Researcher: A lysine at the tip of a loop, the one that carries the lipoyl cofactor, marks this site on the bacterial glycine cleavage system H protein. The binder is a nanobody, numbered sequentially along its chain.

The target sequence is: MIKKGLLYAKSHEWLNVDGKTATVGISDHAQDNLGDVVFIELPQVGQTIKKGESFGAVESVKAASDMYLPISGKILEVNSALENTPELLNSDPYGSWIVKLEILDEKELDSLLKDSEYKEED

The starting nanobody is: QVQLQESGGGSVQAGGSLKLSCAASGRIDSKYSIGWFRQAPGQDREFVATISGNGRTSYADSVKGRFTISRDNAKNTGYLQMNSLKPEDTAVYYCAAAEGSIRRLPQHYDYWGQGTQVTVSS

Predicted structure:
Amino acid sequence: MIKKGLLYAKSHEWLNVDGKTATVGISDHAQDNLGDVVFIELPQVGQTIKKGESFGAVESVKAASDMYLPISGKILEVNSALENTPELLNSDPYGSWIVKLEILDEKELDSLLKDSEYKEED
Amino acid sequence: QVQLQESGGGSVQAGGSLKLSCAASGRIDSKYSIGWFRQAPGQDREFVATISGNGRTSYADSVKGRFTISRDNAKNTGYLQMNSLKPEDTAVYYCAAAEGSIRRLPQHYDYWGQGTQVTVSS
């Protein structure tokens, strides 16, 4: 399932822009490929991470994978509920935001896929 | 192929310290994560700590604040500094390696050492 109104990276992270900030998560395709998620590594609040750099990692029973930031940002919040209940990424990938960031370079948004362009392919 | 060999185990009194080393005979570079696991008699192999090629770490709750994982990629060696040791830390300690992100599950590691005994006396 592809949620409309989001921007997507080819690595299957989604971005939801709200003014000068954005929230980031993983797509339904990403969680389906991973299987049952058992652990998530979150970044630190206040950290600045560039587009395409790892901001954390997700481990499932089947695989371990880095998550890559779709645009450069300063981490404003992390979803600490995922530390105790990482399976929310499976049951509600589009409701389970992982980080909230301050957008550092709005031009980078032009490189992301619109929902109509994003394909659930590897 | 990568071959791993642990060293630095031994006996110590409670409150003491040990530093374990994990030497690799093959190339372990920034693409590899290194993990430490331990196994007491009659118990399952337990996750202790992991470090990615770029230095991101994760620790089991039981060792946080007491153990520090590190690595020296130039020497193909990982380390586990163990401080404030408790009798409950008594186990055979194994190092492991895999390409990719940090991971906490033993099935996600491809290469394993033979183990080194750590014994903590009360």

What kind of evidence do we have?

Modeller: Every structure and binding outcome here is a computer prediction, with nothing measured. Each design is compared with the working design, the best one up to that point.

Researcher: Take R56W in the nanobody's CDR2. The arginine lies against target E41 and forms a salt bridge with it.

Modeller: The modelled interaction gets weaker. Tryptophan settles against target S54, F55 and G56 instead, and that new packing probably cannot repay the lost charge pair. R56 stays.

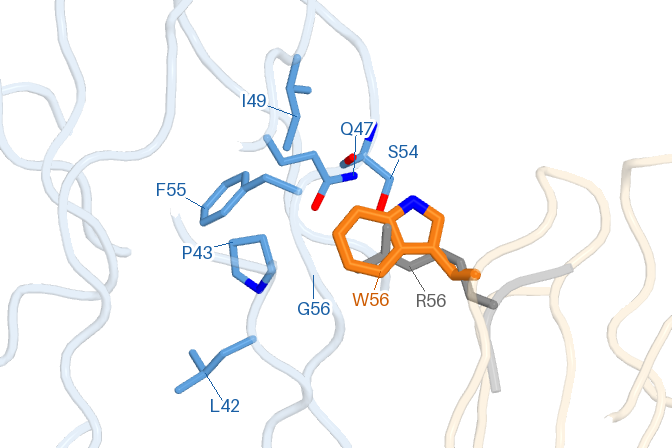
R56W near target S54, F55 and G56, with the old side chain gray, the new one orange and target residues blue. Only one of the repeated predictions is pictured each time, with dashes for its possible hydrogen bonds; the text follows the consensus of the predictions, so the two can differ.

Researcher: What about S58M, also in CDR2? The serine only grazes target F39.

Modeller: It is expected to reduce affinity. Methionine does pack against F39, and binder H108 gains contact with target A64, so the contacts do not explain the decline. We keep serine.

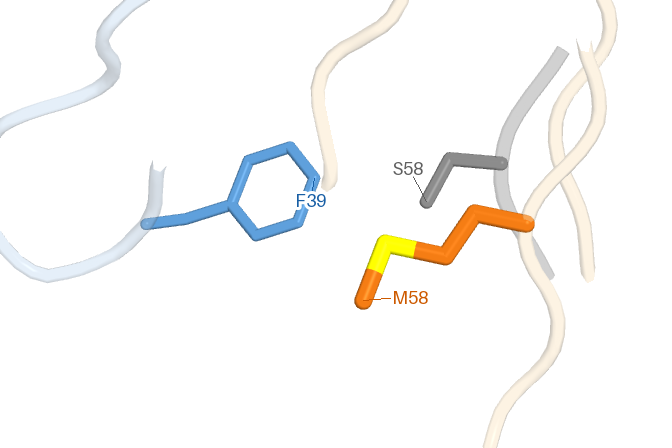
S58M beside target F39.

Researcher: In CDR3, R104 rests on target F39 while its backbone hydrogen-bonds to target E59. How does R104A fare?

Modeller: That swap is predicted to be damaging. The backbone bond survives, but the F39 contact goes, as does the bond from binder H108 to the backbone of target A63. Alanine is probably too short to cover the aromatic ring.

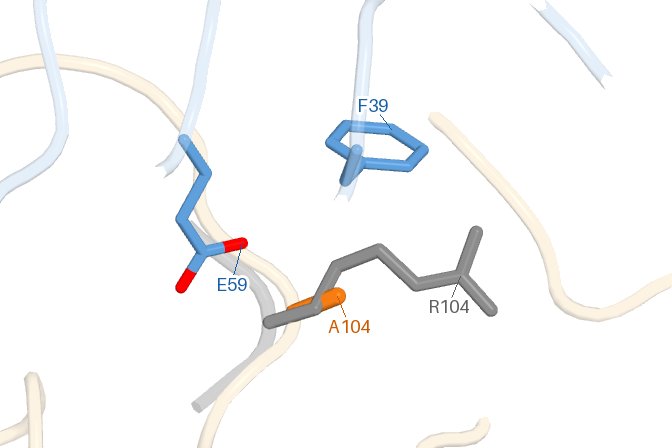
R104A with target F39 and E59.

Researcher: H108 in CDR3 touches target E59, K62 and A63, and hydrogen-bonds to E59 and the backbones of V61 and A63. What does H108T do?

Modeller: The modelled interaction gets much weaker, and no reliable bound arrangement emerges. The histidine ring can both donate and accept hydrogen bonds, and the shorter threonine likely cannot span the same partners around the target's lysine loop.

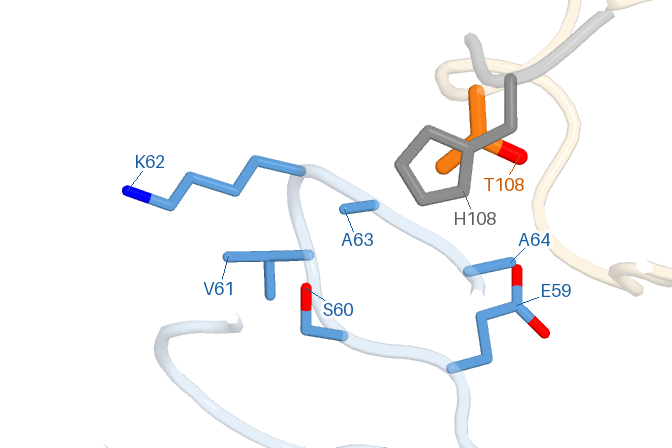
H108T beside the target stretch from E59 to A64.

Researcher: And R103K, where the CDR3 arginine leans on target A64?

Modeller: It is predicted to be tolerated, with essentially no change. Lysine just brushes target E59 and A64. Another long, positive side chain seems able to stand in, but with no gain, the working design retains R103.

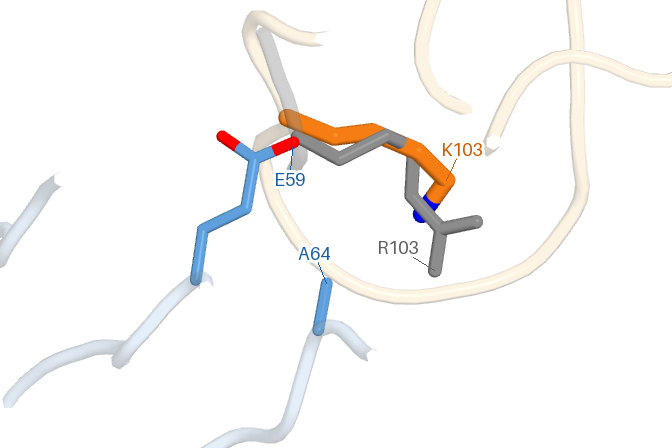
R103K with target E59 and A64.

Researcher: S101 in CDR3 contacts target S65 and D66 and hydrogen-bonds to the S65 backbone. What happens with S101G?

Modeller: It is expected to enhance affinity greatly. Glycine makes a backbone hydrogen bond to target D66, and binder H108 now reaches target A64. Removing the side chain may let the loop sit closer or adopt a shape that serine resists. S101G enters the working design.

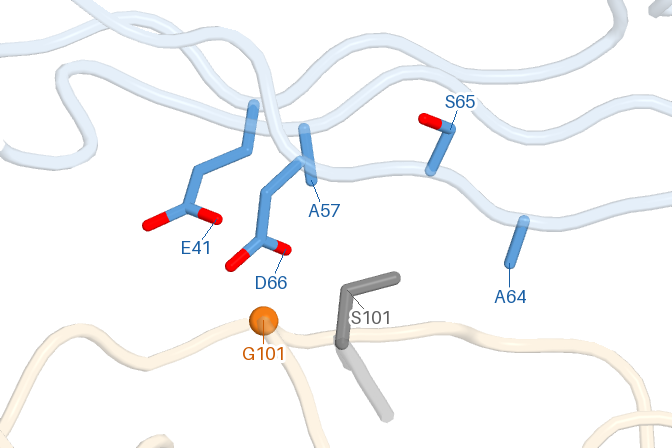
S101G near target A64, S65 and D66.

Researcher: L105 in CDR3 packs against target E59 and bonds to it through the backbone. How about L105V?

Modeller: The prediction is that it is severely damaging. Both E59 contacts remain, but binder Q107 and H108 lose their hydrogen bonds to the target V61 backbone, and H108 leaves target A64. Valine is shorter and branches next to the backbone, which may displace the rest of the loop.

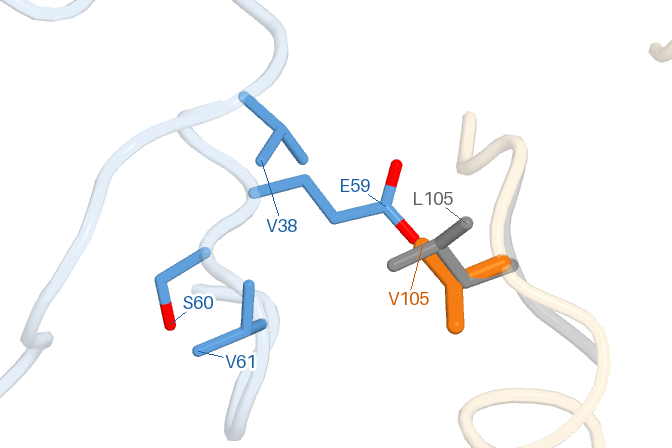
L105V among target V38, E59, S60 and V61.

Researcher: Consider I102F. This CDR3 isoleucine sits against target F39 and E41.

Modeller: The modelled interaction weakens. Phenylalanine keeps both contacts and shows a backbone bond to E41, while binder R56 gains target L42 and P43 and binder L105 gains target V61. However, binder H108 loses its bonds to the target V61 and A63 backbones. The bulky ring may shift the nanobody at the expense of those more valuable bonds.

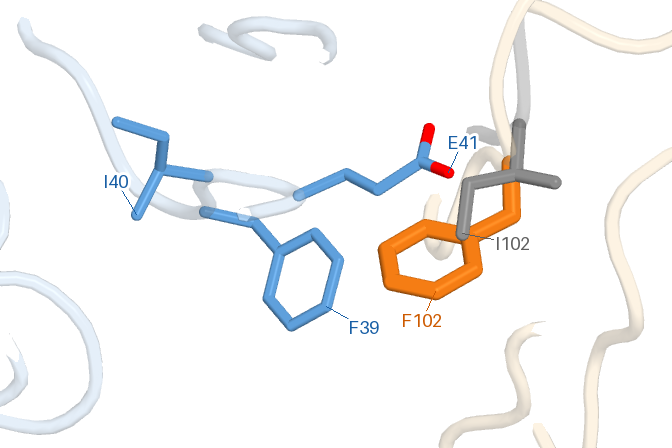
I102F with target F39, I40 and E41.

Researcher: Binder G101 has its backbone bond to target D66. What comes of G101K?

Modeller: Expected affinity drops sharply, and the nanobody has no dependable placement. A lysine near an aspartate might look attractive, but glycine's advantage over both serine and lysine suggests that space or backbone freedom matters more here.

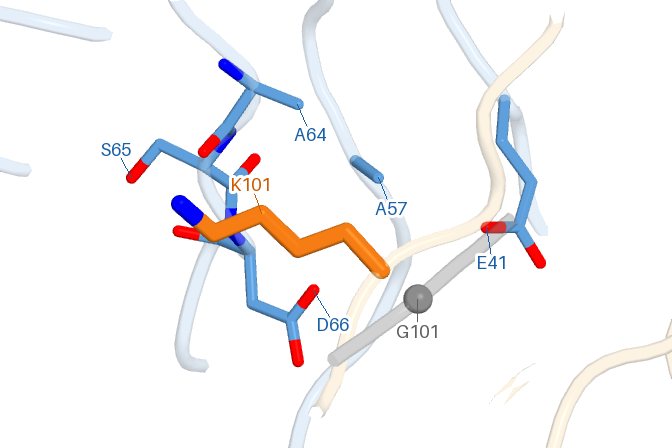
G101K laid onto the earlier design's pose, near target S65 and D66.

Researcher: Y109 in CDR3 makes no consistent contact with the target. Does Y109L matter?

Modeller: It is predicted to be damaging. Leucine makes no lasting contact either, and binder R103 even gains a salt bridge with target D66. The contacts leave this unexplained, though tyrosine may support the loop from within the nanobody.

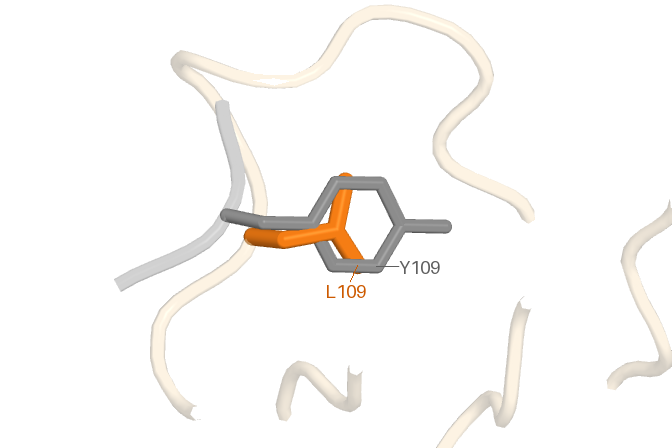
Y109L, with no target residue close enough to be drawn.

Researcher: What about R104E, replacing the binder arginine that covers target F39 and backbone-bonds to target E59?

Modeller: The modelled interaction becomes far weaker, with no trustworthy pose. Glutamate would bring a negative charge near E59 on an already acidic surface, so repulsion is a likely cause.

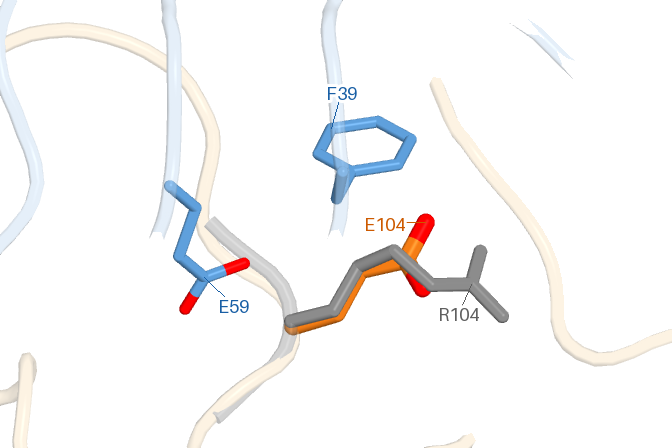
R104E laid onto the earlier design's pose, with target F39 and E59.

Researcher: G100 in CDR3 scarcely reaches target D66. How does G100N turn out?

Modeller: It is expected to reduce affinity substantially. Asparagine makes no more of D66, and binder H108 loses its bond to the target A63 backbone. The loop may depend on glycine's flexibility to position residues further along.

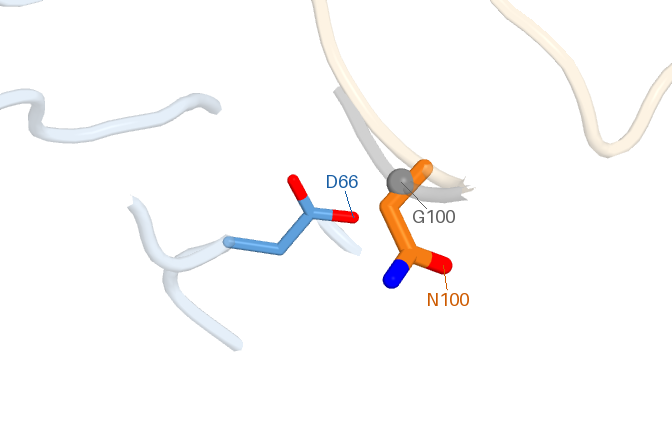
G100N near target D66.

Researcher: And L105T, at the binder leucine that lies on target E59 and bonds to it through the backbone?

Modeller: This is predicted to be highly damaging. Threonine keeps the backbone bond and trades the packing for another hydrogen bond to E59, while binder Q107 loses its bond to the target V61 backbone. Valine cost that same bond, suggesting that short, beta-branched side chains fit poorly whether polar or not.

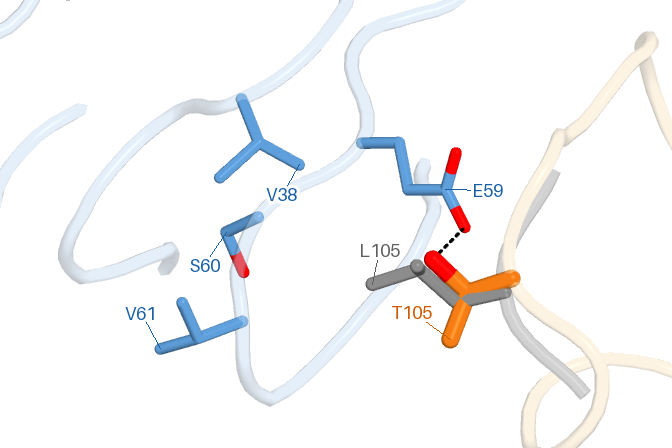
L105T among target V38, E59, S60 and V61.

Researcher: How does R104I compare? The binder arginine again starts with its target F39 contact and backbone bond to target E59.

Modeller: The modelled interaction gets stronger. Isoleucine preserves both, while binder R56 gains target P43 and binder L105 gains target V38. Arginine's useful feature was probably its hydrocarbon stem, and a compact hydrophobic group may cover F39 more neatly. The working design now carries S101G+R104I.

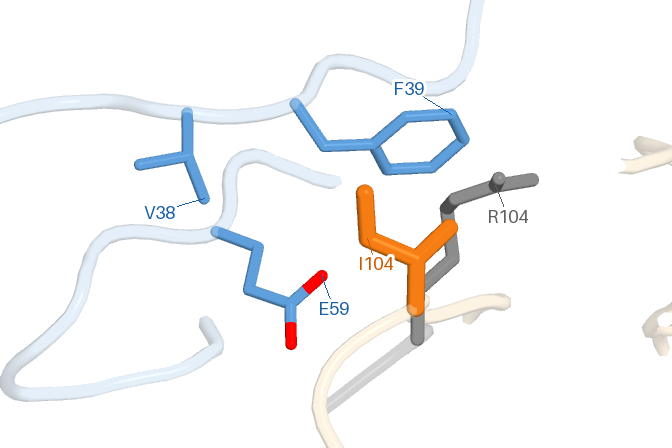
R104I with target V38, F39 and E59.

Researcher: Binder S58 now rests against target F39. What does S58V give?

Modeller: A large reduction in affinity is expected. Valine still touches F39, but binder R103 loses target E59 and binder L105 loses target V38. Since methionine also fared worse than serine, a larger hydrophobic group here may disturb how CDR3 sits.

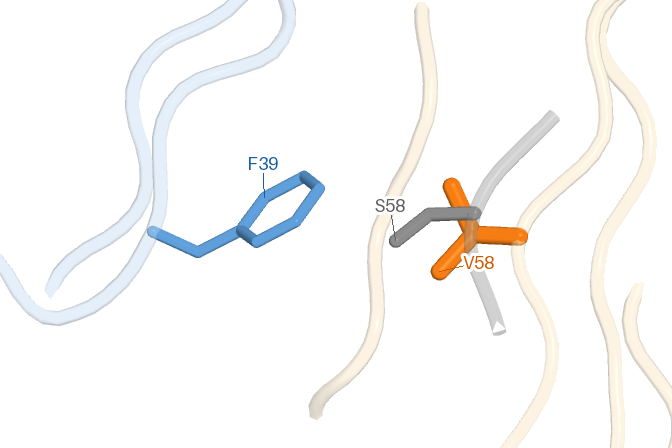
S58V beside target F39.

Researcher: Binder R103 currently packs against target E59 and A64. What about R103L?

Modeller: The swap is predicted to be very damaging, leaving no convincing bound pose. Lysine was tolerated where leucine is not, so the position probably needs positive charge, long reach or both beside the target's acidic residues.

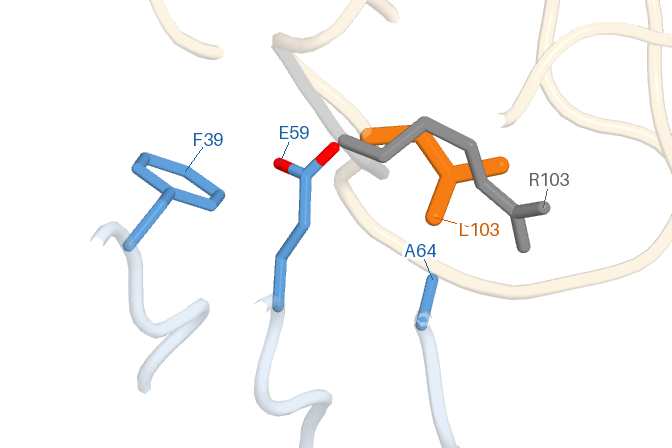
R103L laid onto the earlier design's pose, with target F39, E59 and A64.

Researcher: Take I104T. The binder isoleucine covers target F39 and has the backbone bond to target E59.

Modeller: The modelled interaction weakens greatly. Threonine keeps those contacts and adds a hydrogen bond to E59, yet binder R103 slips off E59 and binder L105 off target V38. A small polar group likely covers F39 less well, and the extra bond does not appear to compensate.

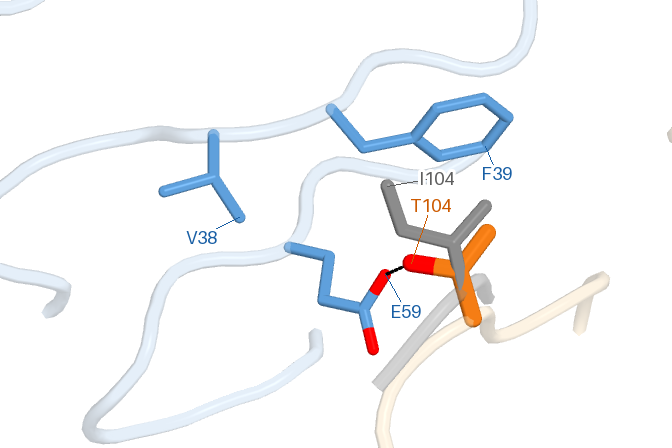
I104T with target V38, F39 and E59.

Researcher: Binder I102 now touches target F39 and E41, with a backbone bond to E41. What does I102L do?

Modeller: It is predicted to be advantageous. Leucine makes the same contacts, so they alone do not account for the gain. Moving the branch outward may improve the fit without phenylalanine's bulk. I102L joins the working design.

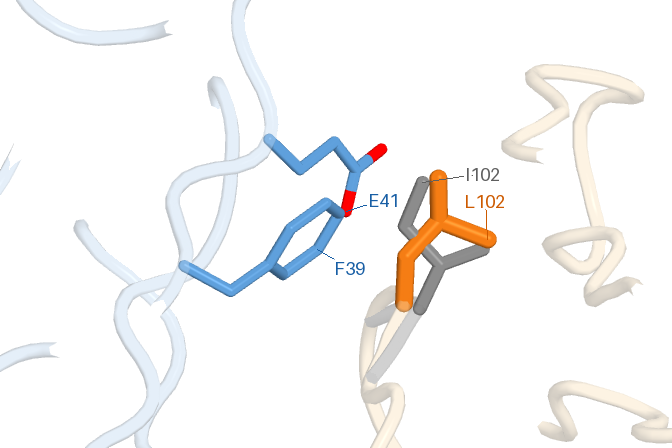
I102L with target F39 and E41.

Researcher: Which design comes out best overall?

Modeller: The one with S101G+I102L+R104I. Its interface is modelled with confidence, and its predicted binding is far stronger than that of the starting nanobody.

Its sequence is: QVQLQESGGGSVQAGGSLKLSCAASGRIDSKYSIGWFRQAPGQDREFVATISGNGRTSYADSVKGRFTISRDNAKNTGYLQMNSLKPEDTAVYYCAAAEGGLRILPQHYDYWGQGTQVTVSS

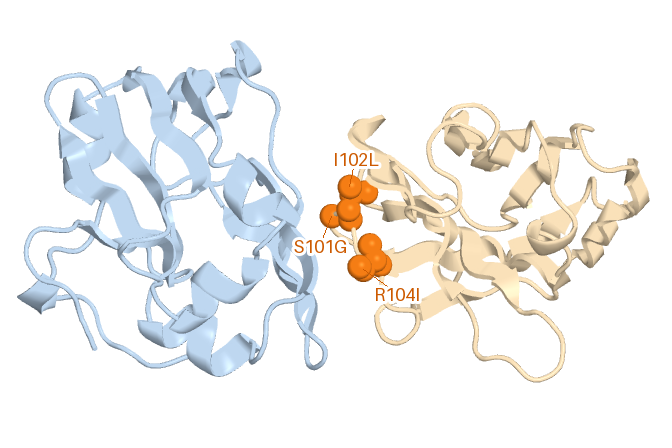
The whole final complex, with the target pale blue, the binder pale orange and side chains that differ from the start as orange spheres.

Researcher: So what does this target want from a binder?

Modeller: The predictions favor a CDR3 that hydrogen-bonds through its backbone to target D66, E41 and E59, from binder positions 101, 102, 104 and 105. They favor medium-sized aliphatic side chains over target F39 and V38: leucine at binder 102, isoleucine at 104 and leucine at 105. Binder H108, helped by Q107, holds the backbone of the target's lysine loop. Around these, the preference is for arginine at binder 56 to pair with target E41, a long positive residue at 103, glycines at 100 and 101, a small serine at 58 and tyrosine at 109.

They disfavor side chains at binder 100 or 101, larger hydrophobic groups at 58, an aromatic ring at 56 or 102, a tiny, acidic or small polar residue at 104, and short branched residues at 105 or 108. An added contact is seldom a predicted gain when it loosens the loop's hold elsewhere.